Scientist: What surface does this nanobody cover? The target is a Retrotransposon Copia-like N-terminal domain-containing protein from Pentapetalae.

Target: MAIVNLLPPSKGDHPGHLLVPIKLNRTNYPYWSKSMIHALTAKNKIGFINGSIEQPSEKDQPTEYTLWNQRNNMILSWLTHSVEPDLAKGVIHAKTAYQVWEDFKDQFS

Starting nanobody: QVQLVESGGGLVQAGDSLTLSCAASGRTDSINRMGWFRQHPGKEREFVASISRRGRVTYYADSVKGRFTISRDDVKNMVYLQMNSLKPEDTAVYYCAARDAIVATTGAELYDYWGQGTQVTVSS

Structure prediction before any mutation:
Amino acid sequence: MAIVNLLPPSKGDHPGHLLVPIKLNRTNYPYWSKSMIHALTAKNKIGFINGSIEQPSEKDQPTEYTLWNQRNNMILSWLTHSVEPDLAKGVIHAKTAYQVWEDFKDQFS
Amino acid sequence: QVQLVESGGGLVQAGDSLTLSCAASGRTDSINRMGWFRQHPGKEREFVASISRRGRVTYYADSVKGRFTISRDDVKNMVYLQMNSLKPEDTAVYYCAARDAIVATTGAELYDYWGQGTQVTVSS
């Protein structure tokens, strides 16, 4: 589907979707991080990487936890597909997108 | 090849403090995260703490939060574990570990390099 005079609406959020046009490597973190922030902000998911959307208690808030966990896992999948393969190894073992974001920020910023 | 050498273990009394050190040598440019694990007698190694390459992102097991502090000295290729308010339950062999992946994990099987361990014994 070509875009003609309008940006297409996002297809539904899908694991494996490539959010940004390039993958993170050791030389492009400033561009990659800004692009990723823009993409996540447009999807109303920025709170998962800046800490403002905290993980609910699975025991005390099971419905909220299930919804939060689904979104967190989708963002983890987007992060995995947005980085070069050697950087992706650790992402699949991470529990939260916040953790992954903070670890990359520490490494590359 | 990366070599990790722990030091600083010993016998102390409950309530005492102890600092463990881990010296990394070899191709340390491949190391992105370092940590400490411990092994109680007859048990599997359990995660204690990890620290990112630049030292800014740390994680701790719940059992040691508030008592233990991990730190690193990039110039010396050293990682430290400051252990305060030691309890007999902290008695274990402590291992330094390192991994080439950036993102933290508590899974021992995901760490690439290991030291030979240093014994910490806390008597009551």
């Amino acid at each position: 589907m070509a875009i003609v005079n309008l940006l297409p609406p996002s297809k539904g959020d899908h694991p494996g979707h490539l959010l940004v046009p390039i993958k993170l490597n050791r030389t492009n973190y400033p561009y990659w991080s800004k692009s990723m922030i823009h993409a996540l902000t447009a999807k109303n998911k920025i709170g998962f990487i800046n800490g403002s959307i905290e993980q609910p208690s699975e025991k005390d808030q099971p419905t909220e936890y299930t919804l939060w966990n689904q979104r967190n896992n989708m963002i983890l999948s987007w992060l995995t597909h947005s980085v070069e393969p050697d950087l992706a190894k650790g992402v699949i073992h991470a529990k939260t997108a916040y953790q992954v974001w903070e670890d990359f920020k520490d490494q590359f910023s | 090849q990366v070599q990790l050498v722990e030091s600083g273990g010993g016998l102390v009394q409950a309530g005492d403090s102890l600092t463990l050190s881990c010296a990394a040598s070899g191709r340390t440019d491949s190391i992105n995260r370092m940590g400490w694990f411990r092994q109680h007698p007859g048990k599997e190694r359990e995660f204690v703490a990890s620290i990112s390459r630049r030292g800014r992102v740390t994680y701790y097991a719940d059992s040691v939060k508030g008592r233990f502090t991990i730190s690193r000295d990039d110039v010396k290729n050293m990682v430290y574990l400051q252990m305060n308010s030691l309890k007999p339950e902290d008695t274990a062999v402590y291992y330094c570990a390192a991994r080439d992946a950036i993102v933290a994990t508590t899974g021992a099987e995901l760490y690439d390099y290991w030291g030979q361990g240093t014994q910490v014994t806390v008597s009551s």

Colleague: It covers a mostly helical patch near the target's C-terminus, where hydrophobic V100, F104 and F108 lie among K89, H93, D103 and D106. The structures are modeled, so every binding effect is a prediction, not a measurement. Numbering is sequential along each chain, not an antibody scheme. Each variant builds on the incumbent, the best design so far, and replaces it only by doing better.

Scientist: Does R54K+G107R leave binding intact?

Colleague: Yes, and predicted binding improves, so both carry forward. In CDR2, K54 keeps a hydrogen bond to the target's D106 backbone and adds one to its S109 backbone. In CDR3, R107 hydrogen-bonds to target H93, where glycine has no steady contact. Either mutation could be responsible.

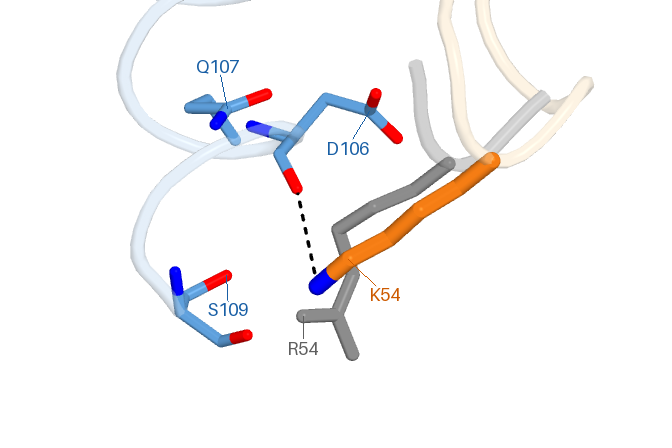
R54K beside target D106, Q107 and S109, with the old side chain gray, the new one orange and target residues blue. Here and below, any dashes link polar atoms that lie close in one sampled model; the text goes by what most predictions agree on, which may be fewer bonds.

Scientist: Should I expect L110Y to boost binding?

Colleague: No, expect a decline. This CDR3 tyrosine rests against target H93 as leucine does and adds a hydrogen bond, but binder R107 loses its own. The two may compete for the histidine.

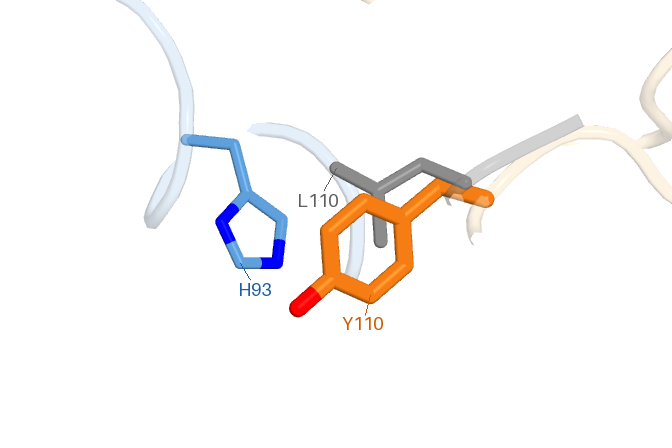
L110Y beside target H93.

Scientist: Would N32F hurt how this binder sticks to the target?

Colleague: No, it should help, actually, and it joins the incumbent. This CDR1 position trades a hydrogen bond to target Q107 for packing against it, while binder V103 gains contact with target V91. A broad nonpolar face apparently suits this spot better than a small amide.

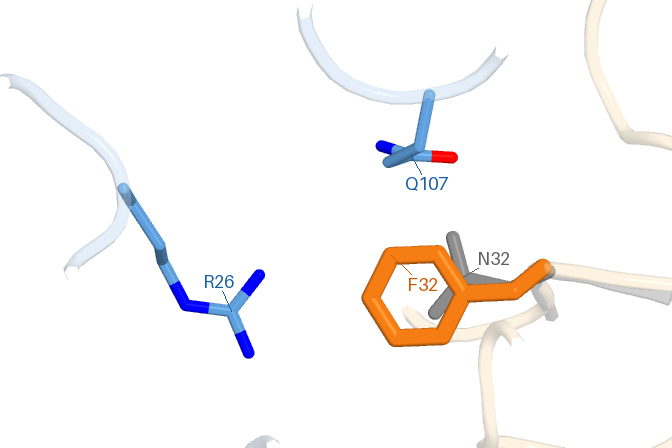
N32F near target R26 and Q107.

Scientist: Does R53L leave binding intact?

Colleague: Yes, essentially untouched in the prediction, so the incumbent stays. Arginine and leucine at this CDR2 position both only graze target Q107, which may be why the charge matters little.

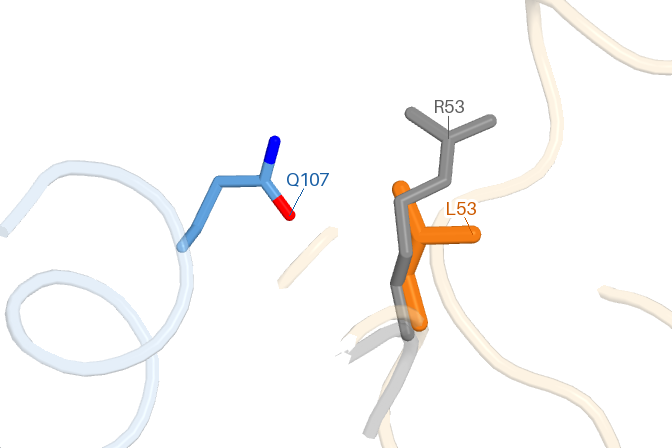
R53L near target Q107.

Scientist: Should I expect a boost from Y59F+R107Y?

Colleague: No, expect weaker binding. Without its hydroxyl, F59 in CDR2 still touches target Q99 but cannot hydrogen-bond to target D103. Y107 lies against target H93 without arginine's hydrogen bond. Either loss might outweigh the contacts gained elsewhere in CDR2.

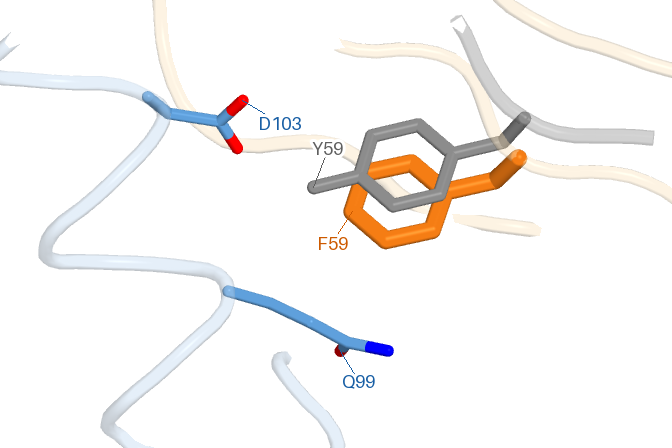
Y59F beside target Q99 and D103.

Scientist: Would S52P+D100N hurt binding?

Colleague: No, it's predicted to help, and both are kept. P52 in CDR2 packs against target D106 in place of serine's hydrogen bond. In CDR3, D100 only brushes target K89 in the incumbent, whereas N100 packs and hydrogen-bonds there. A well-placed amide may beat a poorly engaged charge, though neither mutation is isolated.

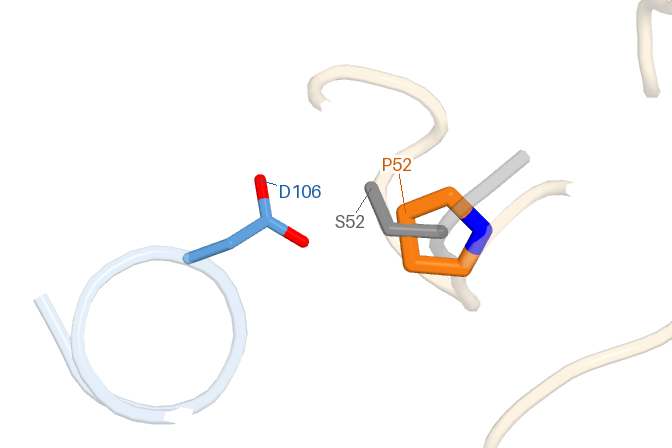
S52P beside target D106.

Scientist: Does binding survive R53F+R56G+I102Y+R107F?

Colleague: No, predicted binding is badly impaired, and no reliable pose emerges. The variant removes R56's salt bridge to target D106 and R107's bond to target H93. Tyrosine may also crowd the place where CDR3's I102 meets target F104 and F108, but the blame cannot be divided.

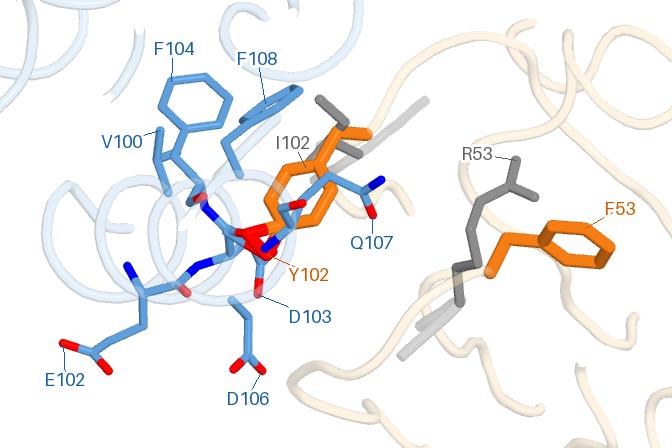
I102Y and R53F with target D103, F104, Q107 and F108.

Scientist: Should I expect F32Y+P52W+R107Y+D112G to boost binding?

Colleague: No, expect a steep decline. The binder cannot be placed with confidence, so the new contacts are unknown. Tryptophan may be too bulky beside target D106, and glycine cannot keep the salt bridge from CDR3's D112 to target K89.

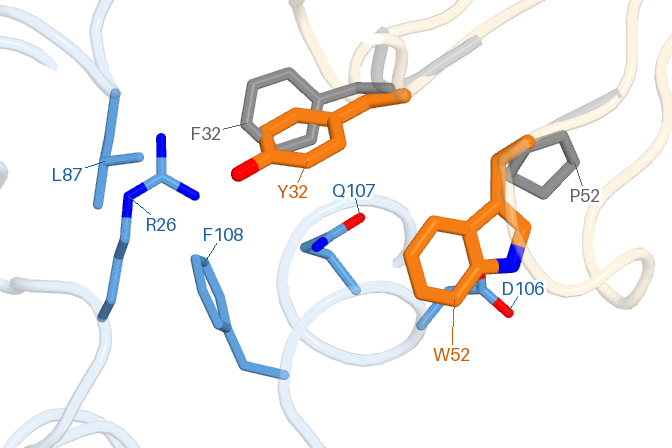
P52W and F32Y laid onto the earlier design's pose, near target R26, L87, D106, Q107 and F108.

Scientist: Would Y59W+R107K hurt the binder's grip?

Colleague: Yes, it's predicted to hurt badly. W59 keeps the bond to target D103 and spreads over target Y98, Q99 and E102, but binder F32 and P52 lose their packing. The shorter K107 hardly reaches target H93. More contact at one position may come at the expense of the overall fit.

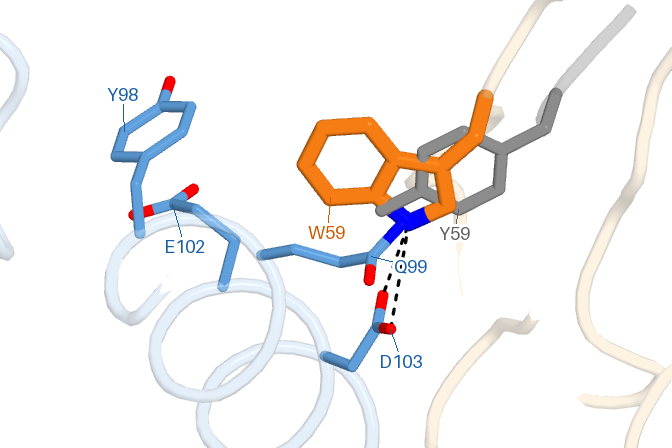
Y59W among target Y98, Q99, E102 and D103.

Scientist: Does V57I+R99Y leave binding intact?

Colleague: Yes, and modeled binding improves, giving a new incumbent. In CDR2, the larger I57 adds packing against target E102 and a backbone hydrogen bond to target D106. In CDR3, Y99 settles against target K89, which arginine only skims. Removing a positive charge beside that lysine plausibly contributes.

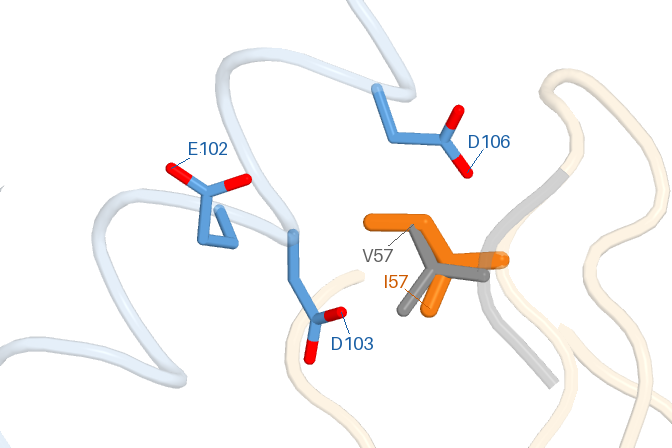
V57I beside target E102, D103 and D106.

Scientist: Should I expect I31T+A104G to strengthen binding?

Colleague: No, expect no change, so neither is kept. Position 31 in CDR1 has no steady contact either way. Position 104 in CDR3 bonds to target Q99 and D103 through its backbone, which glycine preserves. Binder R107 loses its bond to target H93 without evident net cost.

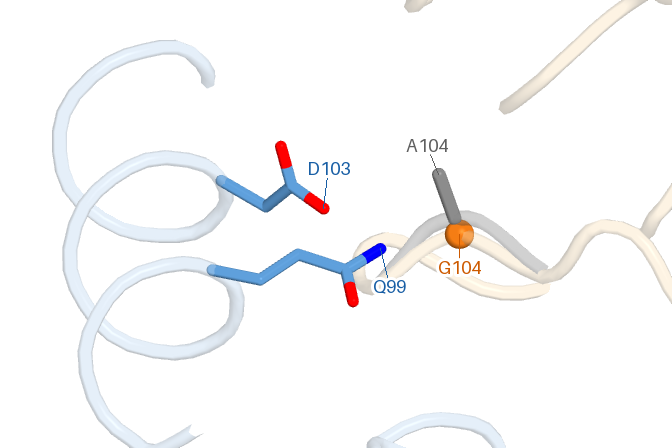
A104G beside target Q99 and D103.

Scientist: Would Y59F+D112G hurt binding?

Colleague: Yes, a severe loss is predicted, with no dependable pose. The variant deletes both the hydroxyl that bonds to target D103 and the carboxylate that pairs with target K89, suggesting that at least one is an important anchor.

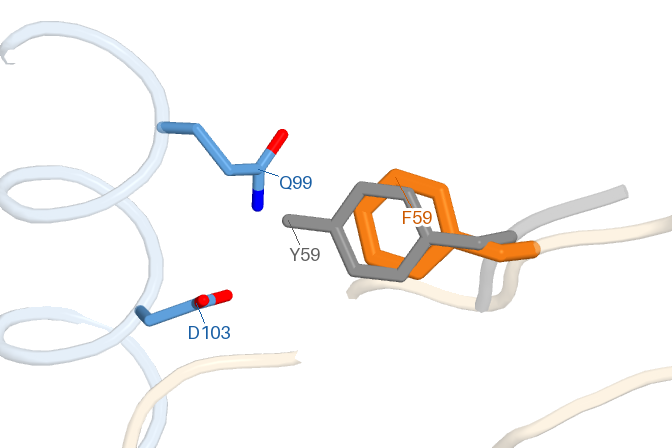
Y59F near target Q99 and D103.

Scientist: Does V103T+R107E leave binding intact?

Colleague: No, it greatly impairs predicted binding. V103 in CDR3 nestles against target G90, V100 and F104, while threonine loses the phenylalanine contact and brings a hydroxyl into nonpolar surroundings. E107 has no steady hold on target H93. Both could be costly.

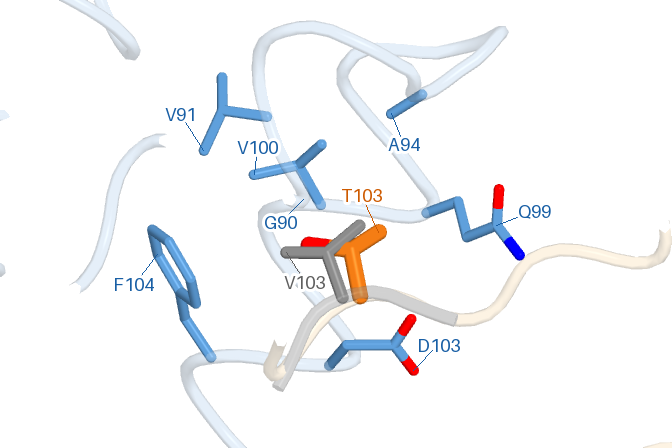
V103T among target G90, Q99, V100 and F104.

Scientist: Should I expect D29S+R53L+A101Q+A104G to boost binding?

Colleague: Yes, a boost is likely, and all four carry forward. In CDR3, A101 touches only target K89, whereas Q101 packs along target L87, K89 and G90 and hydrogen-bonds to the target backbone at D86, K89 and G90. Binder F32 and I102 also gain target L87. S29 in CDR1 merely grazes target R26, L53 makes no steady contact, and G104 keeps its backbone bonds. Glutamine's long reach and amide tip look like the best explanation, though no variant isolates it.

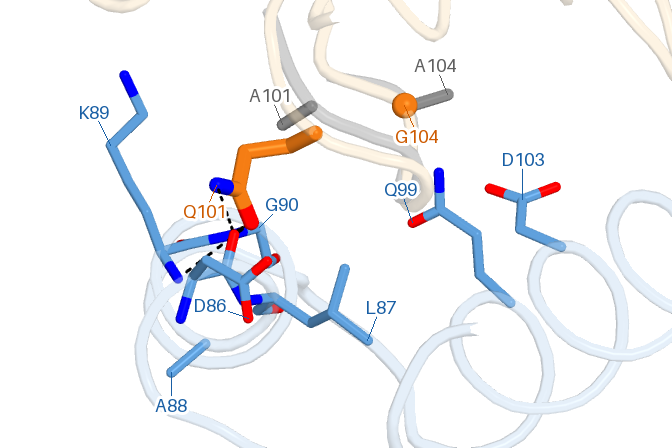
A101Q and A104G with target D86, L87, K89, G90, Q99 and D103.

Scientist: Would F32H+D112T hurt how it sticks?

Colleague: Yes, it's predicted to hurt. F32 lies against target R26, L87 and Q107, but the smaller, more polar histidine scarcely engages. T112 gives up the salt bridge to target K89, and binder N100 loses its bond to that lysine too.

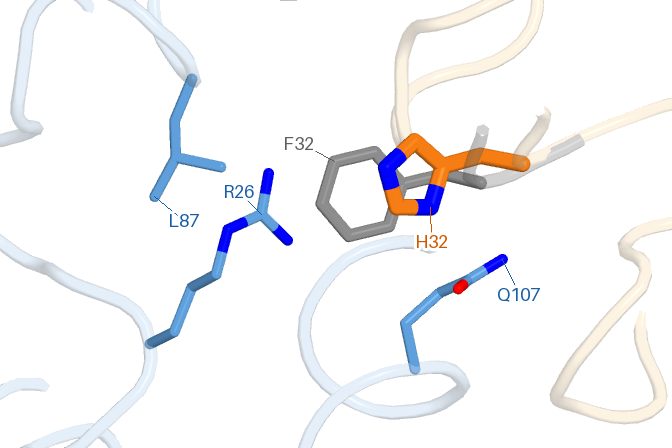
F32H near target R26, L87 and Q107.

Scientist: Does binding hold up with F32L+P52V+Q101N+V103L?

Colleague: No, computed binding falls sharply, and there is no trustworthy pose to explain why. Asparagine may fall short of the target backbone that Q101 reaches, and leucine may overfill V103's niche.

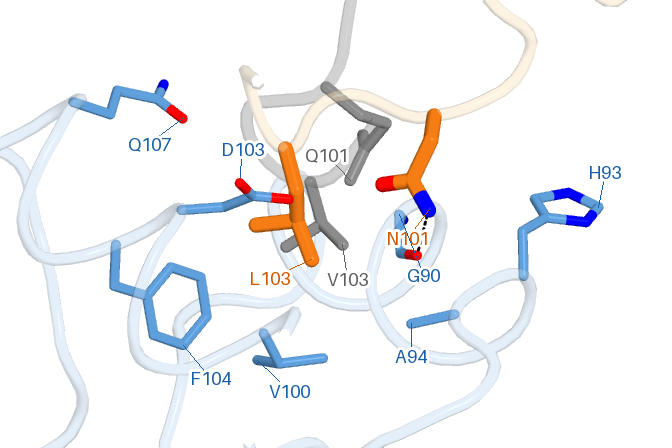
V103L and Q101N with target G90, V100, D103 and F104.

Scientist: Should I expect a boost from V103W+R107Y?

Colleague: No, expect a large drop, with the binder's placement uncertain. Tryptophan is probably too big for valine's space between target G90, V100 and F104, and the arginine that bonds to target H93 is gone too.

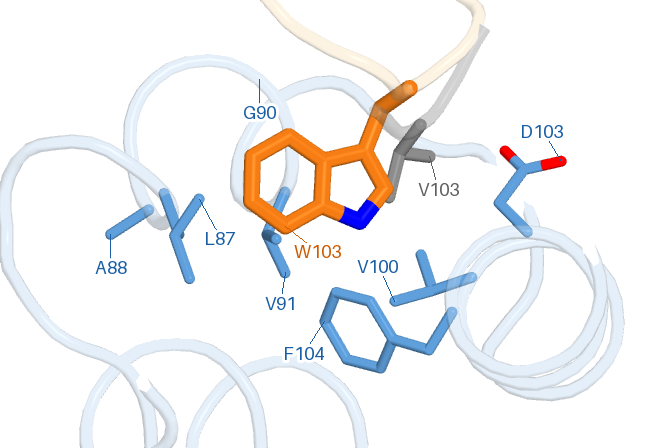
V103W among target G90, V91, V100 and F104.

Scientist: Would V103A+D112Y hurt binding?

Colleague: Yes, it's predicted to hurt greatly. A103 touches target G90, V91 and V100 but misses target F104, perhaps underfilling the niche. Y112 has no steady contact, and target K89 loses both its salt bridge and its bond to binder N100.

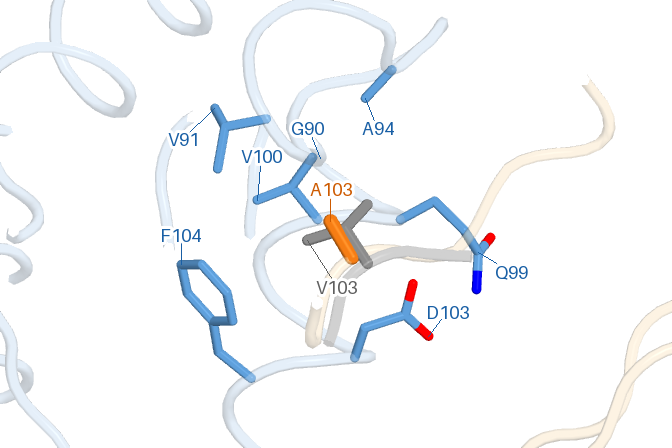
V103A among target G90, V91, V100 and F104.

Scientist: Does Q101I+V103T leave binding intact?

Colleague: No, modeled binding is far weaker. I101 lacks an amide for the backbone bonds and touches only target K89. T103 gains a bond to the target's G90 backbone but again loses target F104. In CDR1, R33 also loses its salt bridge to target D103.

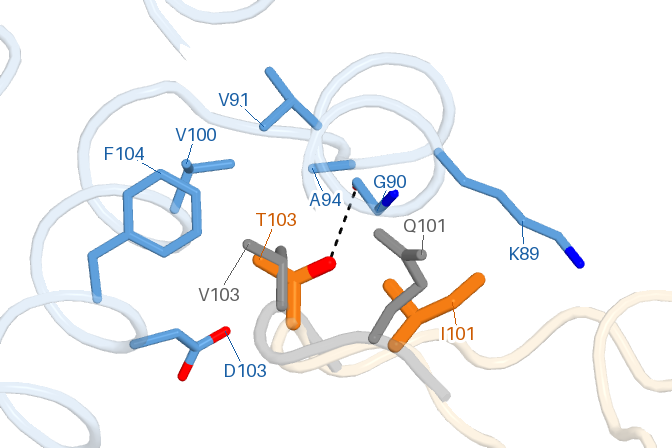
V103T and Q101I with target K89, G90, V100, D103 and F104.

Scientist: Which design is best overall?

Colleague: The incumbent, carrying D29S+N32F+S52P+R53L+R54K+V57I+R99Y+D100N+A101Q+A104G+G107R. It is predicted to bind far better than the starting nanobody, with a confidently modeled interface.

Final nanobody: QVQLVESGGGLVQAGDSLTLSCAASGRTSSIFRMGWFRQHPGKEREFVASIPLKGRITYYADSVKGRFTISRDDVKNMVYLQMNSLKPEDTAVYYCAAYNQIVGTTRAELYDYWGQGTQVTVSS

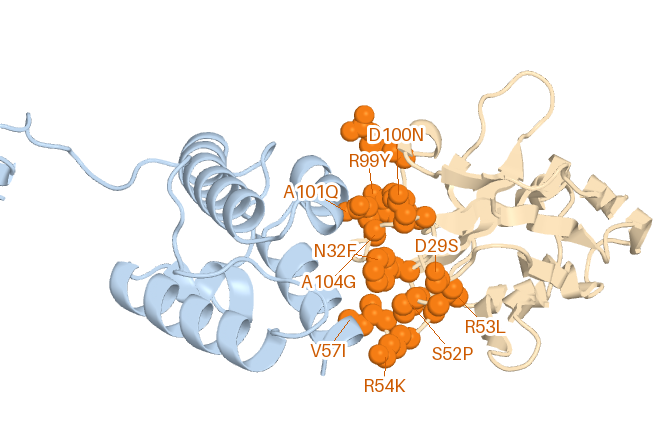
The final complex, with the target pale blue, the binder pale orange and side chains that differ from the start as orange spheres.

Scientist: What does this target want from a binder?

Colleague: The predictions favor a closely fitted hydrophobic center: binder V103 against target G90, V100 and F104, binder I102 against target L87, F104 and F108, and the nonpolar ring of binder F32 alongside. Around it, they favor matched polar partners. Binder Q101 offers an amide to the target backbone, R33's positive charge and Y59's hydroxyl serve target D103, N100's amide and D112's acid hold target K89, and R107 reaches target H93. Binder I57 and L110 add aliphatic packing at the edges.

They argue against resizing binder position 103 or making it polar, losing the glutamine at 101, replacing Y59, R107 or D112, and putting tyrosine at 110. Except for that last warning, these rest on combined mutations, so each position's share is an inference.